Q: How does a small protein grip a site where oily side chains lie among charged groups and polar loops? That is the problem on 6-carboxy-5,6,7,8-tetrahydropterin synthase, and the starting point is a 69-residue minibinder.

The target sequence is: MIECTRRIKFDAGHRVHLHESKCRNAHGHQYIVFIYATAENLDKLGRVIDFSVLKEKFQGWIDDNWDHGFIYYEKDREMKAALDMIEGQKKFALPYNPTAENLAIYLHTVVAVEQMKDTGITISKVEVWETENAFATAS

The starting binder is: NKLKKRQEEFAKYLIDRLRELKAEDPDGKDEKVRKKFEAFQFFLEVFLVVAKINNKELYEKLKEIAKKI

In silico complex, binder last:
């Protein structure tokens, strides 16, 4: 199994839950995402996939949906109400708490499946970094 | 641009509401006023994150003001 990787950056707000916190802590991060693609065999040109295709599909989706936006849990009615008061603010409702782990899961299980369905290429792993010191992986 | 000006106006609105509620109940003894104050604090907190990402100039103006409220 041969693997290649593409790095993607975006900026987004989300909420980080702290234990015992009455005030919900809202955060902004520069996220770094690594997308891992695999194939059993290389193509005639010696590639798993063209790196520009990985960029186009994943950076394009992130630019449209998450970048310069706010990612919130779809059932978090208070966060939705706050975001709705801000004119022109991109927001994205996630089906679970927007942790780095869940962002990685969503990219891997939903976005990757939809973006790559016509390519014959498997996305084996997604890494999401919130800081230089911490990341989460879905595989 | 017009969006950035409206963002500045919205920030002023949030700050003015917080100051009004604080003046109305400075000791925090009225539960209804206190809950409204906390709701507007949350709205301002979310707005600061948005500004930090999308309107850094406004964020820099507001962050110290927000600490004092």
């Amino acid at each position: 199994m041969i693997e290649c990787t593409r790095r993607i950056k975006f900026d987004a707000g989300h909420r980080v839950h702290l234990h015992e916190s009455k005030c919900r802590n809202a955060h902004g991060h520069q996220y770094i995402v690594f997308i891992y693609a695999t194939a059993e065999n290389l193509d005639k040109l010696g590639r798993v996939i063209d790196f520009s295709v990985l960029k186009e599909k994943f950076q394009g989706w992130i630019d449209d949906n998450w970048d310069h936006g706010f990612i919130y849990y779809e059932k978090d009615r208070e966060m939705k109400a706050a975001l709705d008061m801000i004119e022109g603010q991109k927001k994205f409702a996630l089906p679970y708490n927007p942790t780095a782990e869940n962002l990685a899961i969503y990219l891997h299980t939903v976005v990757a499946v939809e973006q790559m369905k016509d390519t014959g290429i498997t996305i084996s792993k997604v890494e999401v970094w919130e800081t230089e010191n911490a990341f989460a992986t879905a595989s | 641009n017009k969006l950035k000006k409206r963002q500045e106006e919205f920030a002023k609105y949030l700050i003015d509401r917080l100051r009004e509620l604080k003046a109305e109940d400075p000791d925090g003894k009225d539960e209804k006023v206190r809950k409204k104050f906390e709701a507007f604090q949350f709205f301002l907190e979310v707005f600061l994150v948005v500004a930090k990402i999308n309107n850094k100039e406004l964020y820099e103006k507001l962050k110290e003001i927000a600490k004092k409220i």

A: It has to cover the nonpolar surface without leaving buried polar groups unpaired. The binder's second helix lies across a target helix bearing Met79, Ala82 and Met85, and reaches nearby strands and loops. Its first helix adds contacts, including a salt bridge from Arg6 to the target's Glu87. All structures and binding effects discussed here are computed, not measured.

Q: The starting binder is our working design, and the first round changes its Val50 to Thr. This second-helix valine rests against the target's Ile86 and Gln89. Does the variant show enhanced affinity?

A: No, predicted affinity is greatly diminished, and no reliable bound arrangement emerges. Threonine has nearly valine's shape, so the likely cost is putting a hydroxyl where a methyl was sheltered from water. Val50 stays.

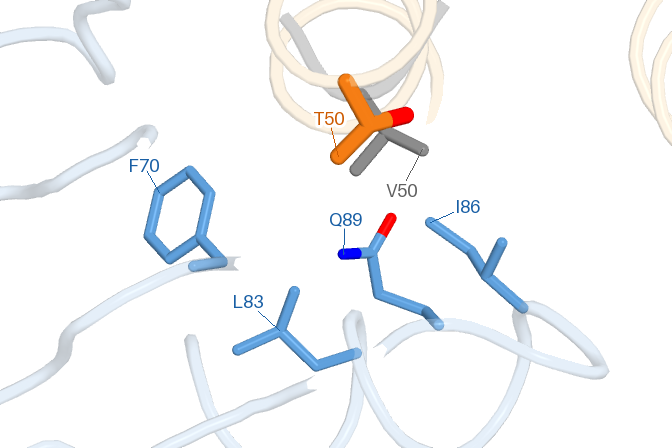
Binder Val50 to Thr, with the old side chain gray, the new one orange, and target residues Phe70, Leu83, Ile86 and Gln89 blue. The close-ups each come from a single predicted structure, whose polar contacts are dashed; some don't hold up in repeat predictions, and the text doesn't count them.

Q: Next door, binder Val49 touches the target's Ala26, His27 and Phe70. Would changing Val49 to Ile disrupt binding?

A: Yes, predicted binding is weaker, so the change is dropped. Isoleucine keeps only the contact with Phe70. Its extra carbon may keep it from settling against the other two.

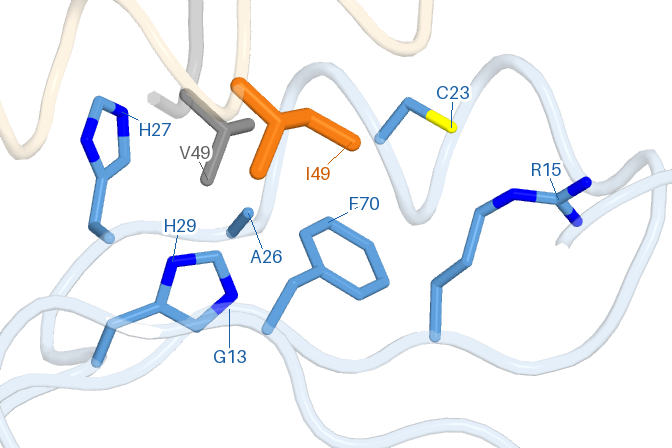
Binder Val49 to Ile, near target Ala26, His27 and Phe70.

Q: Is the interaction likely to be reinforced by changing Val49 to Met, beside those same target residues?

A: No, it is likely to be severely undermined. The binder can no longer be placed with confidence. Methionine is flexible but longer, which suggests that this spot has little spare room. Valine remains.

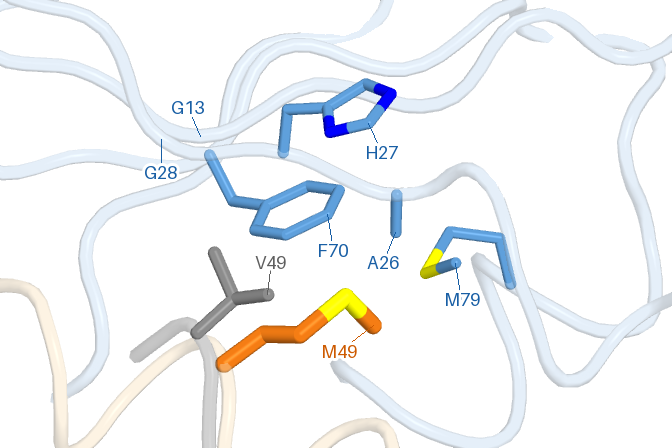
Binder Val49 to Met, near target Ala26, His27, Phe70 and Met79.

Q: Does changing that same Val49 to Thr improve binding?

A: No, it makes predicted binding much worse, with no dependable model of the complex. Size hardly changes, so polarity is the probable cause. The position seems to need both compactness and a nonpolar surface, and it keeps valine.

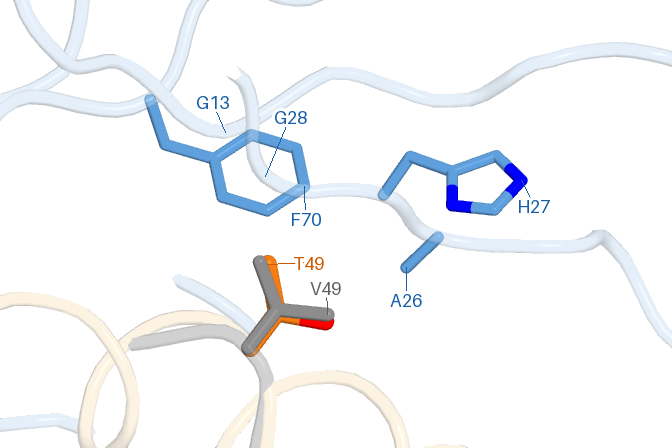
Binder Val49 to Thr, overlaid on the working design's pose, near target Ala26, His27 and Phe70.

Q: A turn further along, binder Ile53 sits against the target's Ala12 and His68. Does changing Ile53 to Ser disrupt association?

A: Yes, modelled association is badly disrupted, and the binder finds no convincing placement. Small, polar serine probably leaves bare the surface that isoleucine covers. Ile53 is retained.

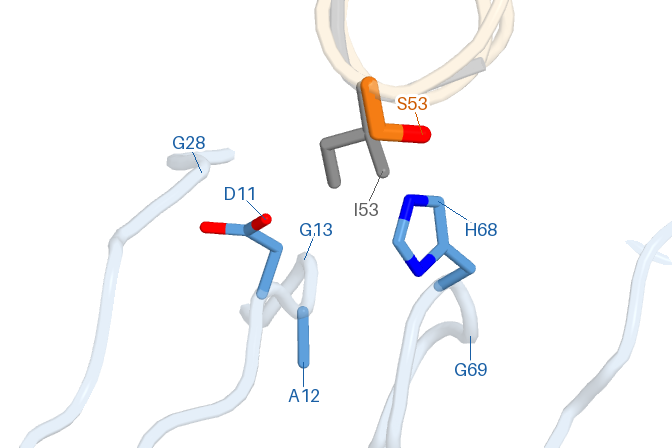
Binder Ile53 to Ser, overlaid on the working design's pose, near target Ala12 and His68.

Q: Glu24, in the binder's first helix, has no lasting contact with the target. Does changing Glu24 to Gln enhance affinity?

A: No, predicted affinity is comparable. Glutamine makes no steady contact either, so the lost charge is probably too remote to matter. The working design keeps Glu24.

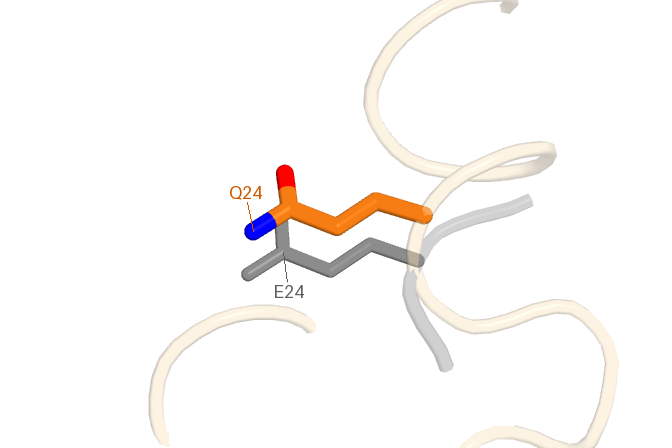
Binder Glu24 to Gln, with no target residue close enough to draw.

Q: Phe10, also in the first helix, lies on the target's Met85 and Ile86. Would changing Phe10 to Ala disrupt binding?

A: Yes, computed binding is weaker, so Phe10 stays. Alanine only grazes those residues. Binder Gln7 now meets target Ile86, and binder Tyr13 meets target Met85. Meanwhile the binder's Phe42 and Val50 lose touch with the target's Ala82 and Ile86, respectively, and its Asn54 loses a hydrogen bond to target Gln89. Removing the ring seems to shift how both helices sit.

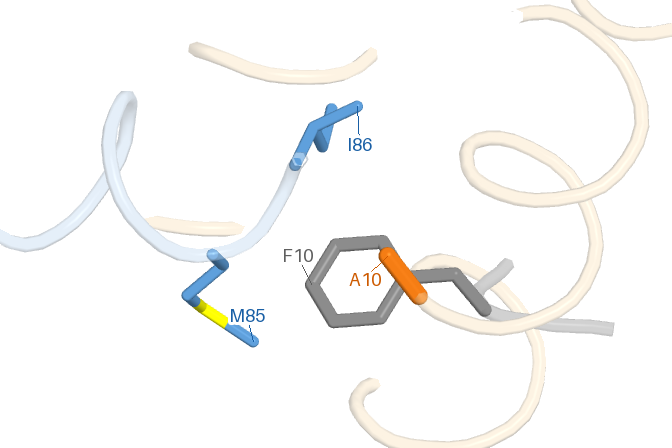
Binder Phe10 to Ala, beside target Met85 and Ile86.

Q: In the second helix, binder Phe42 contacts the target's Glu78, Met79 and Ala82. Is changing Phe42 to Met likely to reinforce the interaction?

A: No, it is likely to undermine it greatly, and no trustworthy bound structure results. Methionine is also nonpolar, so the ring's broad, rigid shape may be what counts. The change is discarded.

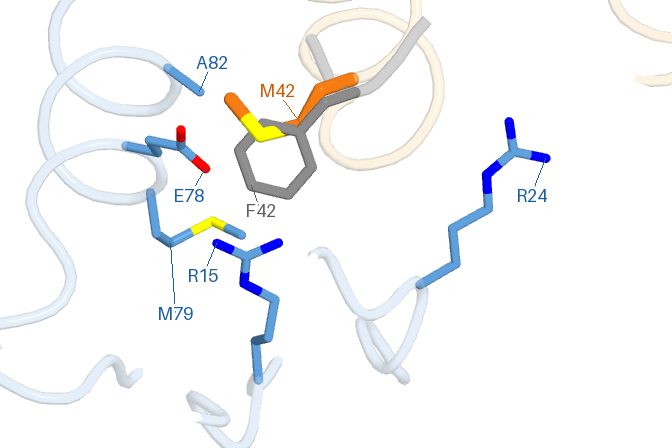
Binder Phe42 to Met, near target Arg15, Glu78, Met79 and Ala82.

Q: Back at the ring covering target Met85 and Ile86, does changing binder Phe10 to Ile improve binding?

A: No, it makes predicted binding far worse and leaves the binder's position uncertain. Neither replacement supplies a flat ring, which may be why both lose to phenylalanine. The contacts don't explain why isoleucine fares worse than alanine. Phe10 remains.

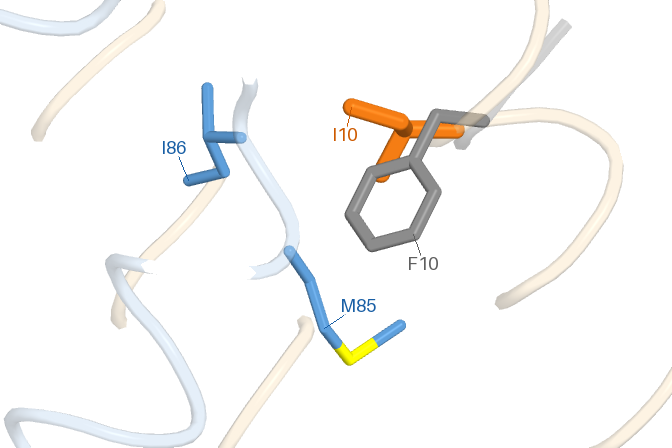
Binder Phe10 to Ile, beside target Met85 and Ile86.

Q: Leu3, near the start of the binder's first helix, just brushes target Glu87. Does changing Leu3 to Ile disrupt association?

A: No, modelled association is essentially unaffected. Isoleucine skims target Glu87 and Gly88, while binder Gln7 gains contact with target Ile86 and a hydrogen bond to the Glu87 backbone. These additions bring no clear benefit, and Leu3 stays.

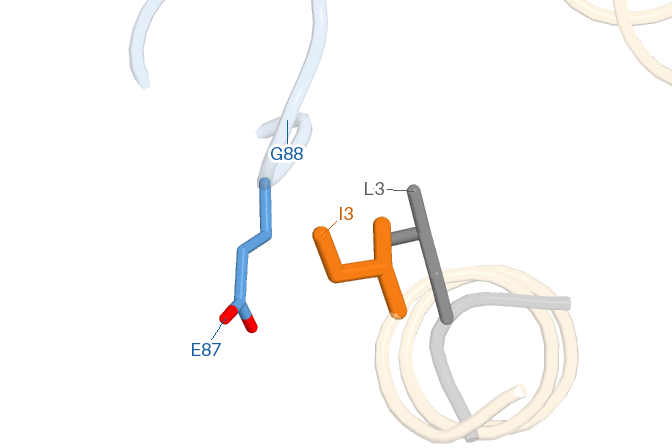
Binder Leu3 to Ile, beside target Glu87 and Gly88.

Q: Phe47, in the binder's second helix, leans on target Ile86. Does the Phe47 to Tyr variant show enhanced affinity?

A: No, expected affinity is diminished. Tyrosine still touches Ile86, so the contacts don't account for the loss, though its hydroxyl may be costly to shield from water. Phe47 is kept.

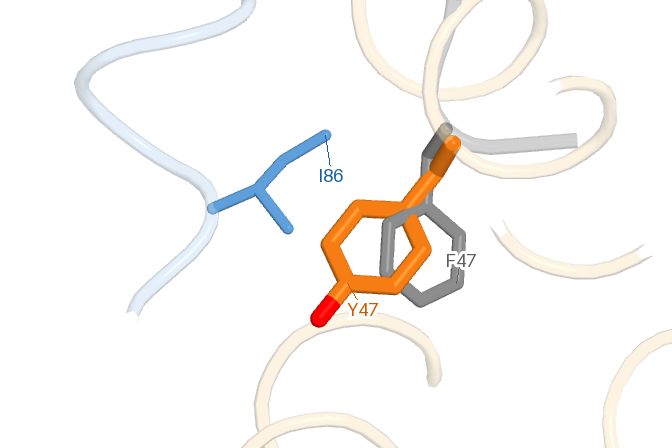
Binder Phe47 to Tyr, beside target Ile86.

Q: In the working design, Gln7 of the first helix has no steady target partner. Would changing Gln7 to His disrupt binding?

A: No, it enhances predicted binding, and His7 joins the working design. Histidine rests against target Ile86 and forms a hydrogen bond to the backbone of Glu87. A fairly rigid, polar ring plausibly suits a loop that offers an oily side chain beside an available backbone group.

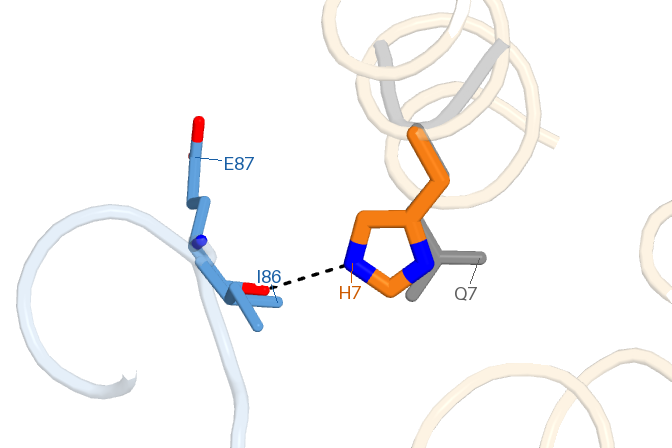
Binder Gln7 to His, beside target Ile86 and Glu87.

Q: Binder Phe42 now touches target Arg15 as well as Glu78, Met79 and Ala82. Is the interaction likely to be reinforced by changing Phe42 to Tyr?

A: No, it is likely to be sharply undermined, with no credible placement on the target. The added hydroxyl may lack room or a partner. Taken with the methionine round, this points to a need for a plain aromatic ring, so Phe42 stays.

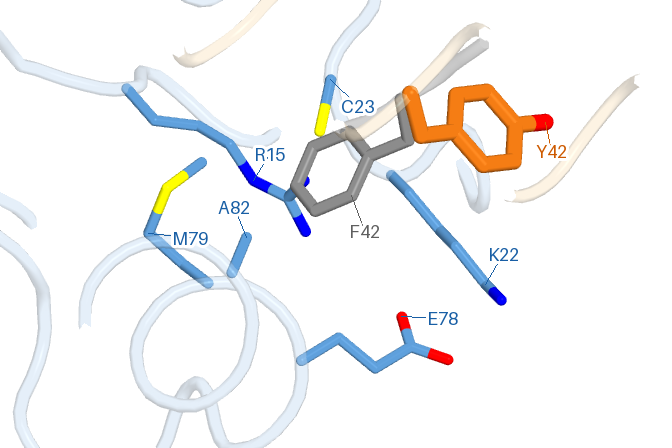
Binder Phe42 to Tyr, near target Arg15, Glu78, Met79 and Ala82.

Q: Binder Ile53 still meets target Ala12 and His68. Does changing Ile53 to Lys improve binding?

A: No, computed binding is much worse, and the complex has no well-defined arrangement. Both short serine and long, charged lysine fare badly, suggesting that nonpolar packing matters here. Isoleucine remains.

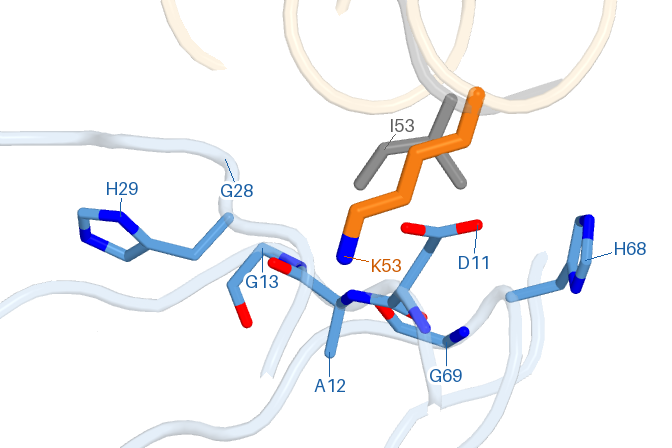
Binder Ile53 to Lys, overlaid on the working design's pose, near target Asp11, Ala12 and His68.

Q: Phe43, in the binder's second helix, covers target Ala82 and Met85. Does changing Phe43 to Tyr disrupt association?

A: No, association is predicted to be promoted, and Tyr43 is carried forward alongside His7. Its partners are unchanged, so the contacts leave the gain unexplained. Perhaps the ring keeps its packing while the hydroxyl can reach water.

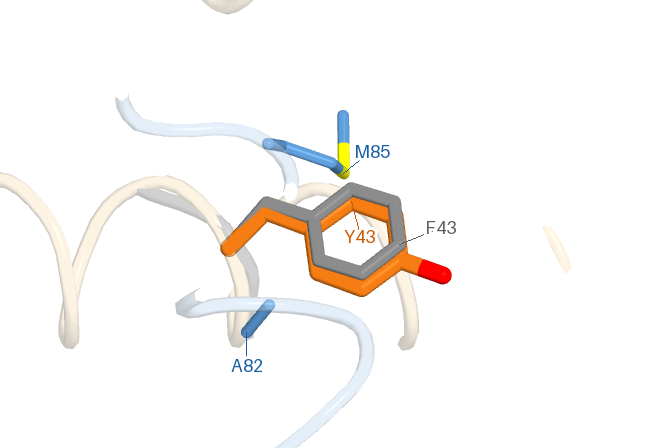
Binder Phe43 to Tyr, beside target Ala82 and Met85.

Q: Ala39, a turn earlier in that helix, makes no persistent target contact. Does changing Ala39 to Leu enhance affinity over the working design?

A: Yes, predicted affinity is enhanced, and Leu39 is kept. It has no steady target contact either, so any explanation is tentative. Leucine might brace the binder's own fold or the neighbouring interface side chains.

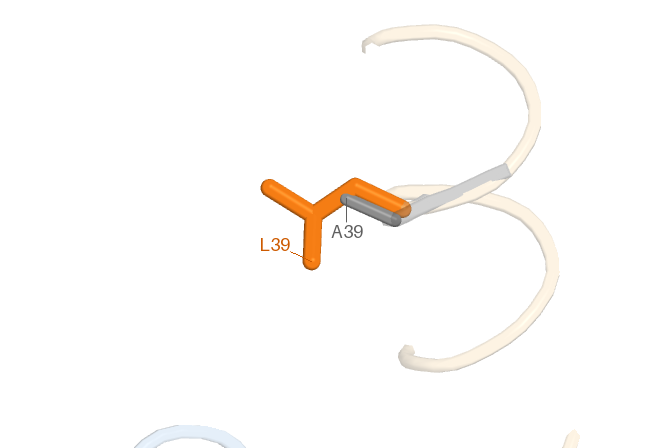
Binder Ala39 to Leu, with no target residue close enough to draw.

Q: Which design comes out best overall?

A: The one combining Gln7 to His, Phe43 to Tyr and Ala39 to Leu. Its predicted binding is far better than the starting binder's, and its interface is modelled with confidence.

Its sequence is: NKLKKRHEEFAKYLIDRLRELKAEDPDGKDEKVRKKFELFQFYLEVFLVVAKINNKELYEKLKEIAKKI

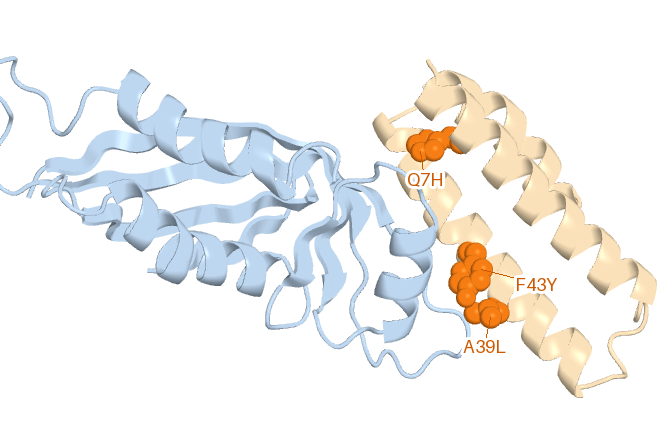
The whole final complex, with the target pale blue, the binder pale orange, and the side chains that differ from the start as orange spheres.

Q: What does this target want from a binder?

A: The predictions favor a closely fitted, nonpolar face on the binder's second helix. That means plain phenyl rings at 42 and 47, compact valines at 49 and 50, and isoleucine at 53. On the first helix, they favor Phe10 over the target's Met85 and Ile86, and His7, which both packs against the target loop and hydrogen-bonds to its backbone. Tyrosine is preferred at 43 and leucine at 39, for less certain reasons.

The best design also keeps polar links from binder Arg6 to target Glu87, and from binder Asn54 to target Gln89 and the His68 backbone, though no round tests those binder residues directly.

The predictions argue against polar replacements at binder positions 49, 50 and 53, larger side chains at 49, and loss of the rings at 10 and 42. A tyrosine hydroxyl has to be judged site by site, since it helps predicted binding at 43, hurts at 47 and hurts greatly at 42.